# Side-chain requirements for a minibinder against a bacterial pleckstrin homology domain

The site on the pleckstrin homology domain-containing protein from an Actinomycetes bacterium posed a mixed chemical problem. Exposed aromatic and aliphatic side chains lay beside arginines and accessible backbone groups, so a binder had to cover nonpolar surface while accommodating charge and hydrogen bonding close by.

Variants of an 89-residue helical minibinder were each compared with the parent sequence, meaning the best design at that point. All structures and outcomes were computed, and none was confirmed by experiment.

Target sequence: MAHVERFGTYVILSLSRTEKIFAFHGNIQVKFSELISVKPVKKVWTMKVLRGFRAPGTGLPFVVGLGTLRLRRGKNFMAVYGRKPGYVFTFSKGSFNQWIITPDNTPEEMAELFDGVFQPIVT

Starting binder sequence: HHHHGGGGADDELFKKLIKEILKVLFVQNIVSYILHKIRDKLVKEFGEDNEEVAEKIYELADKIQLIVDFISMYFVIKLVKEYLKKVNQ

## The arginine cluster

The first candidate carried E51L, at a glutamate in binder helix 2 that formed a salt bridge with target Arg72. Relative to the parent sequence, the mutation was predicted to be detrimental to binding. The binder could not be placed reliably, so its new contacts were unknown, although loss of the charge pair was a plausible cause.

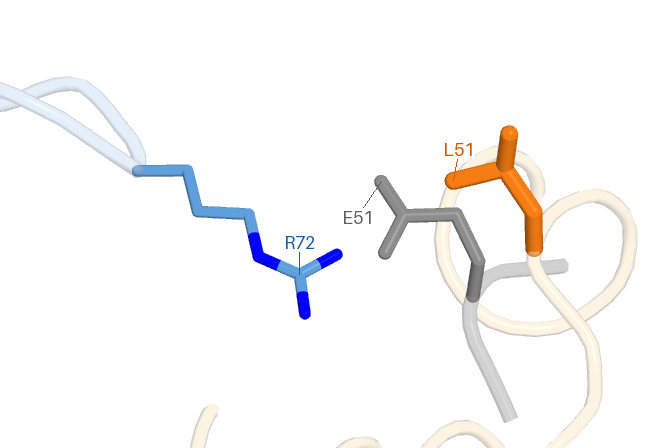
E51L beside target Arg72, with the old side chain in gray, the new one in orange and the target residue in blue. The close-ups each come from a single predicted structure, whose polar contacts are dashed; the text follows the consensus of the predictions, so the two can differ.

H36E replaced a helix 1 histidine that lay against target Phe53, Ala55 and Arg70. Versus the parent sequence, this variant was modelled as much the stronger binder, and it was carried forward. Glu36 retained only the Phe53 contact, so packing did not explain the gain. A negative charge may have suited the arginine-rich surroundings.

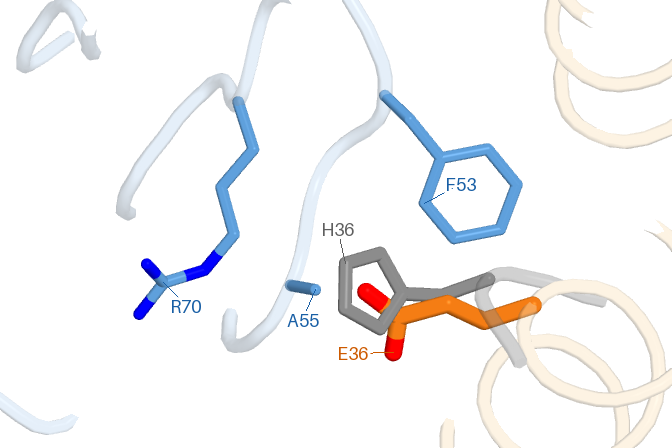
H36E with target Phe53, Ala55 and Arg70.

## Target Phe53 and its surroundings

D62A removed a helix 2 carboxylate that rested on target Gly52 and Phe53. The prediction flagged a possible affinity gain, and the mutation was kept. Ala62 only grazed target Met47, Gly52 and Phe53, while binder Tyr58 gained contact with target Leu71. The aspartate may have been costly to shield from water without a compensating partner.

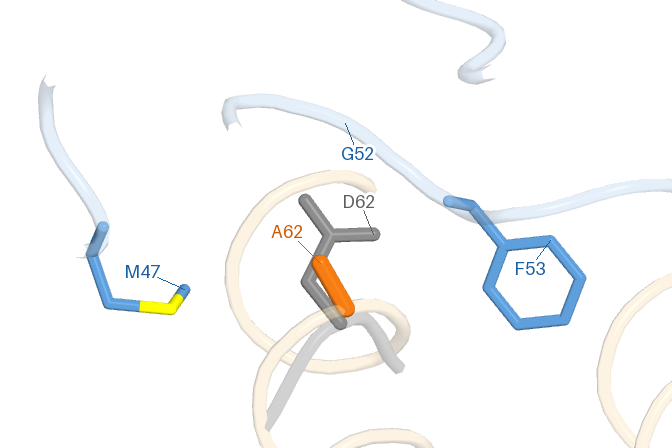
D62A with target Met47, Gly52 and Phe53.

S32M enlarged a helix 1 serine that lay just within reach of target Phe53 and Arg54. The predicted outcome was a loss of affinity. Met32 packed against target Phe53, and binder Gln65 gained a hydrogen bond to the backbone of target Gly52. These additions did not account for the loss, though the larger side chain may have crowded the interface.

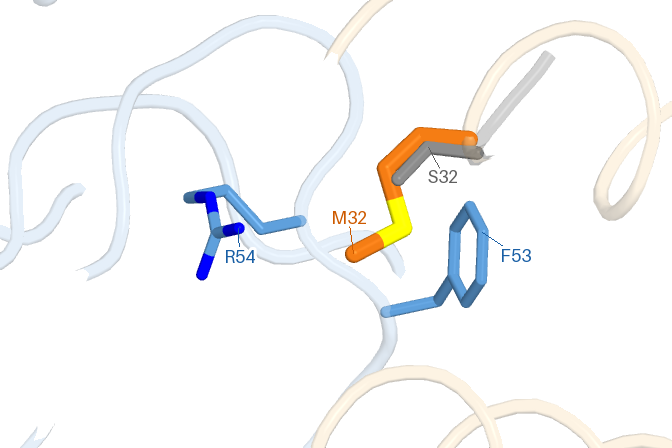
S32M with target Phe53 and Arg54.

L66S changed a helix 2 leucine in marginal contact with target Met47 and Pro61. As modelled, the candidate bound no differently, and the parent sequence was retained. Ser66 made no consistent target contact, suggesting that the leucine had contributed little.

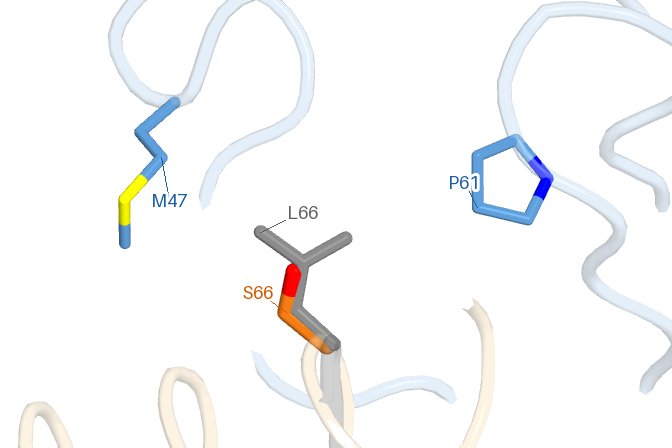
L66S with target Met47 and Pro61.

A61F and F70Y were introduced together in helix 2, where Ala61 touched target Phe53 and Phe70 met target Pro61 and Phe62. The pair was predicted to be neutral for binding and was not kept. Both new rings retained those partners. Binder Ala54 gained contact with target Arg72, while binder Gln28 lost a hydrogen bond to target Arg54. Both positions appeared to have room for the extra bulk, although opposing effects could have cancelled.

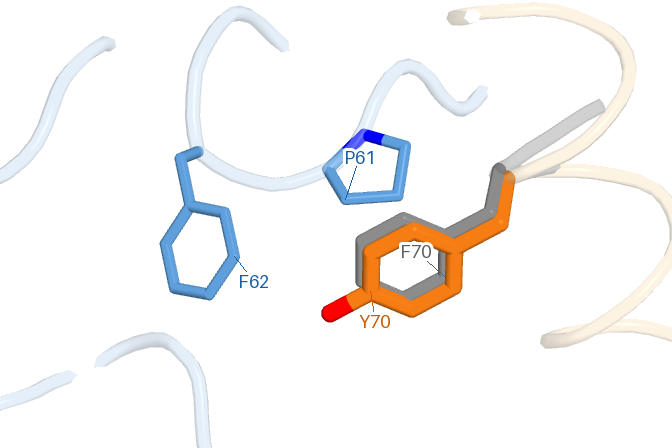
F70Y with target Pro61 and Phe62.

L35D replaced a helix 1 leucine that sat against target Phe53. Compared with the parent sequence, the variant was expected to be the weaker binder. Asp35 still touched the ring, but binder Gln28 lost its hydrogen bond to target Arg54, and binder Tyr58 lost contact with target Leu71. The short aspartate probably held its charge too close to the nonpolar surface.

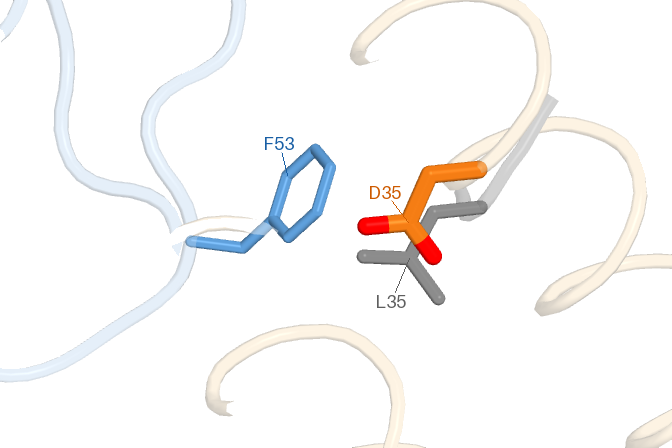
L35D with target Phe53.

The next candidate combined R39L in helix 1 with A62Q in helix 2. Binder Arg39 had only brushed target Phe53, and binder Ala62 had made similarly light contact with target Met47, Gly52 and Phe53. Modelling pointed to a possible affinity gain, and both mutations entered the parent sequence.

Leu39 packed against target Phe53. Gln62 lay against target Met47, Arg51 and Gly52 and hydrogen-bonded to the target backbone at Leu50 and Gly52. Binder Glu36 reached target Ala55, and both it and binder Asp40 formed salt bridges with target Arg70. Removing a positive charge may have freed these acids to pair with the target, but this comparison alone could not apportion the gain.

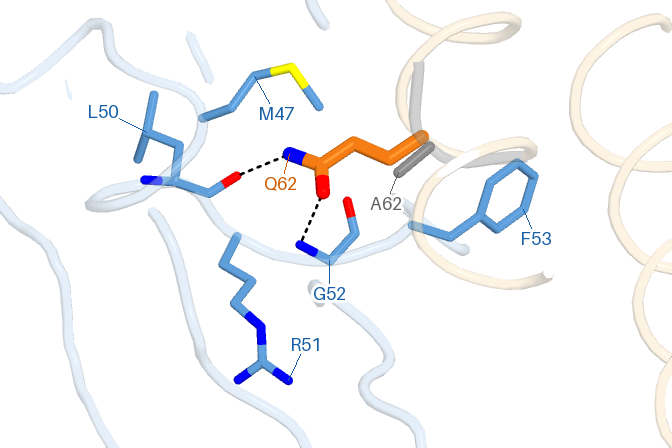
A62Q with target Met47, Leu50, Arg51, Gly52 and Phe53.

D40W and Q65D altered the helix 1 aspartate paired with target Arg70 and a helix 2 glutamine that lay across target Phe53 and Arg54, hydrogen-bonding to the latter's backbone. The computed outcome was a large loss of affinity. Trp40 found no stable partner. Asp65 kept the Phe53 contact and backbone bond but exchanged packing on Arg54 for a salt bridge. Binder Tyr58 and Ala61 disengaged from target Arg70 and Phe53, respectively. The new charge pair apparently could not offset the disruption, and neither mutation could be blamed alone.

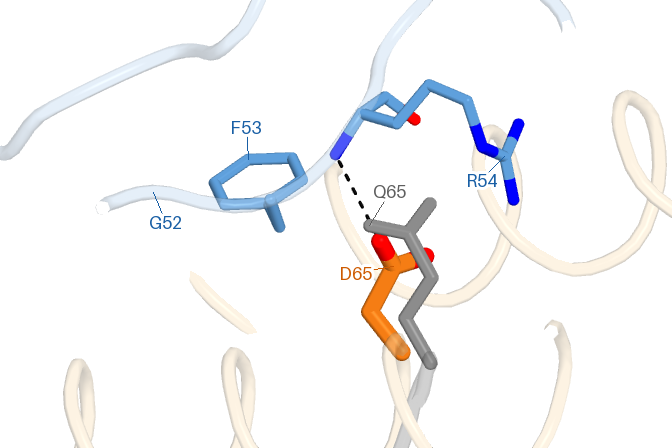
Q65D with target Gly52, Phe53 and Arg54.

## The nonpolar patch and the flanking loops

M73L exchanged a helix 2 methionine that rested on target Leu60 and Pro61. In the model, the candidate bound about as well as before, and the methionine stayed. Leu73 touched the same residues, suggesting that either nonpolar side chain could cover this patch.

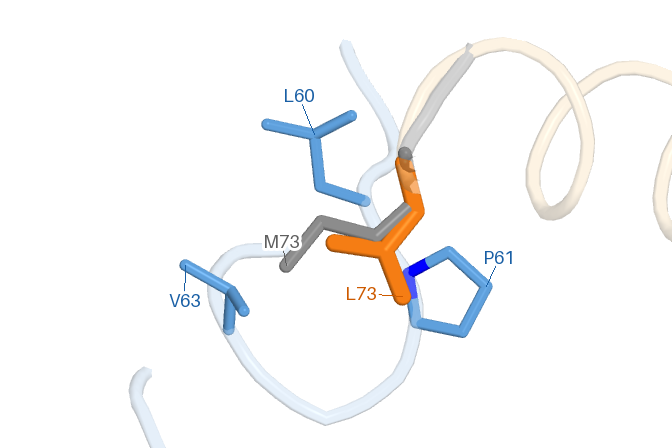
M73L with target Leu60, Pro61 and Val63.

M73L was then paired with Q62A, which removed the glutamine bonded to the backbone of target Leu50 and Gly52. Relative to the parent sequence, the pair was computed to be neutral and was not adopted. Leu73 packed as before, Ala62 only skimmed target Gly52 and Phe53, and binder Lys63 lost contact with target Met47. Because M73L alone had been neutral, the glutamine's bonds appeared dispensable, leaving R39L as the likelier source of the earlier joint gain.

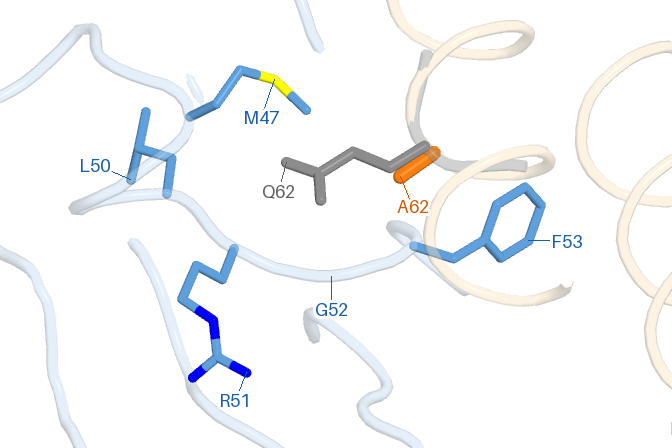
Q62A with target Met47, Leu50, Arg51, Gly52 and Phe53.

Y58I replaced a helix 2 tyrosine that spanned target Arg70, Leu71 and Arg72 and hydrogen-bonded to Arg70. The variant was predicted to be an equally good binder, and the parent sequence stood. Ile58 touched only Arg72, so the tyrosine's wider reach seemed to add little.

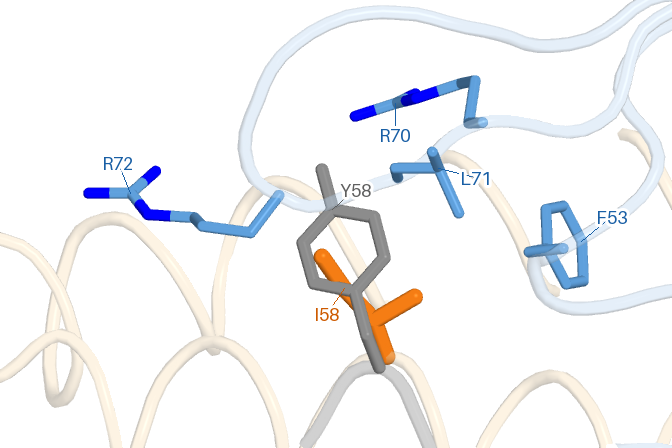
Y58I with target Phe53, Arg70, Leu71 and Arg72.

A61F and Q62H changed adjacent binder residues, the alanine against target Phe53 and the glutamine against target Met47, Arg51 and Gly52. The calculation indicated that affinity was possibly unchanged, and neither was kept. Both replacements preserved that packing, and His62 bonded to the target backbone at Leu50 but not Gly52. This again suggested tolerance at both positions.

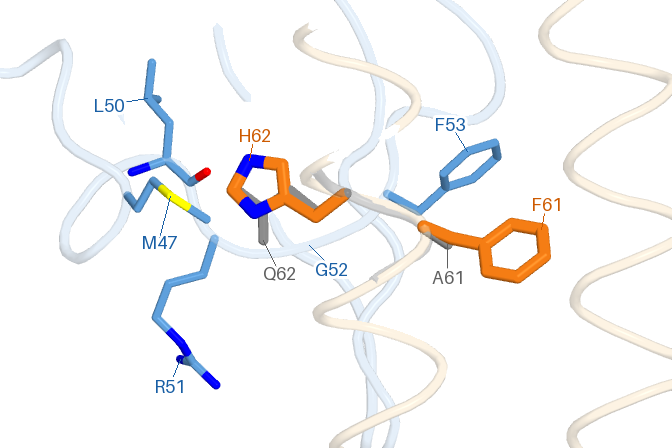
Q62H and A61F with target Met47, Leu50, Arg51, Gly52 and Phe53.

Q62Y and Q65D replaced binder glutamines that bonded to the target backbone, the former at Leu50 and Gly52 and the latter at Arg54. The predicted result was reduced affinity. Tyr62 shifted toward target Phe53 and Leu71 and bonded to the backbone of target Arg72. Asp65 kept its backbone bond but no longer packed against target Arg54. Binder Leu39, Glu51 and Tyr58 also lost packing contacts. Both candidates containing Q65D had thus fared worse, which cast suspicion on it without isolating it.

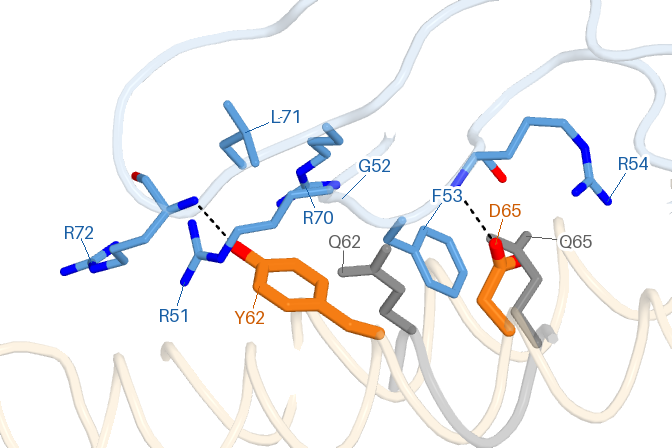
Q62Y and Q65D with target Arg51 through Arg54 and Arg70 through Arg72.

## The ends and centre of the interface

E51D and V76R lay at opposite ends of the helix 2 contact face. Binder Glu51 had packed against target Arg72 and paired with both Arg72 and Arg73, while binder Val76 had touched target Leu60. Together, the mutations made the modelled binding worse. Asp51 kept the salt bridges without the packing, and Arg76 still reached Leu60. However, binder Leu22 and Leu25 left target Phe22, and Leu25 also left target Thr58. A bulky charged group may have disturbed this nonpolar patch, though the shorter acid could also have contributed.

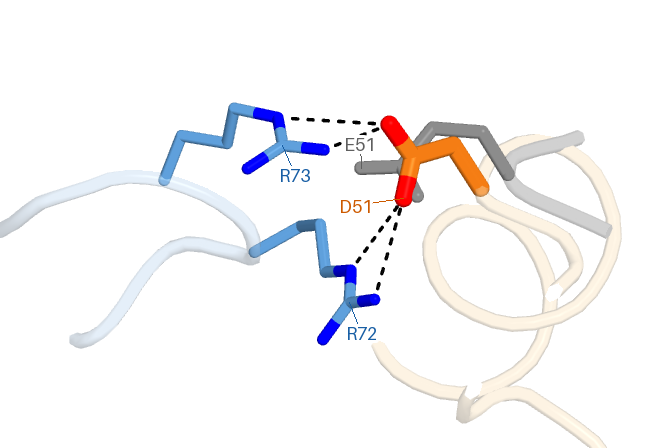
E51D with target Arg72 and Arg73.

L35E changed the helix 1 leucine that rested on target Phe53. It was predicted to be neutral for binding and was not carried forward. Glu35 maintained the ring contact, binder Glu36 gained packing against target Arg70, and binder Glu51 lost packing against target Arg72. Unlike aspartate, glutamate may have been long enough to cover the ring while holding its charge clear, although the two were tried in different parent sequences.

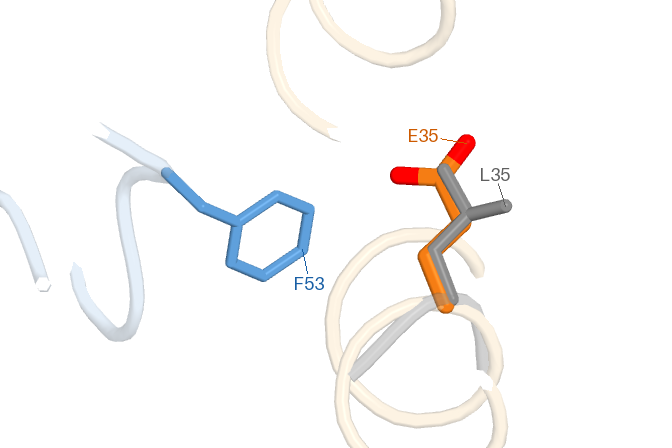
L35E with target Phe53.

## The complete interface

The best design differed from the start by H36E, R39L and D62Q. It was predicted to bind far better, with a confidently modelled interface.

Final binder sequence: HHHHGGGGADDELFKKLIKEILKVLFVQNIVSYILEKILDKLVKEFGEDNEEVAEKIYELAQKIQLIVDFISMYFVIKLVKEYLKKVNQ

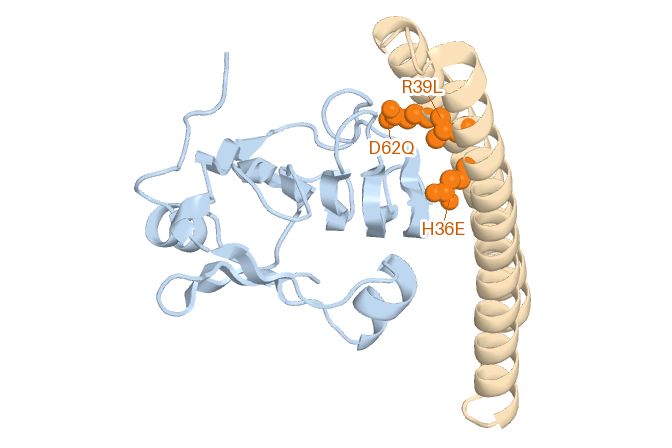
The final complex, with the target in pale blue, the binder in pale orange and the side chains changed by H36E, R39L and D62Q as orange spheres.

Overall, the predictions favored nonpolar cover for target Phe53, bordered by acids facing target Arg70, Arg72 and Arg73. Binder Leu35 and Leu39 supplied the cover, and Glu36, Asp40 and Glu51 the charge, with the clearest evidence at positions 36 and 51. Binder Gln65 and Asp69 engaged target Arg54, while binder Leu22, Leu25, Phe70, Met73 and Val76 covered the patch around target Phe22, Leu60 and Pro61, though most of these were never varied alone. Binder positions 58, 61, 66, 70 and 73 tolerated the replacements tried, and position 62 accepted alanine, glutamine or histidine.

In the binder, the predictions disfavored aspartate at 35 or 62, methionine at 32 and leucine at 51. On the less direct evidence of paired mutations, they also favored keeping Asp40 and Gln65, and avoiding arginine at 39 and 76.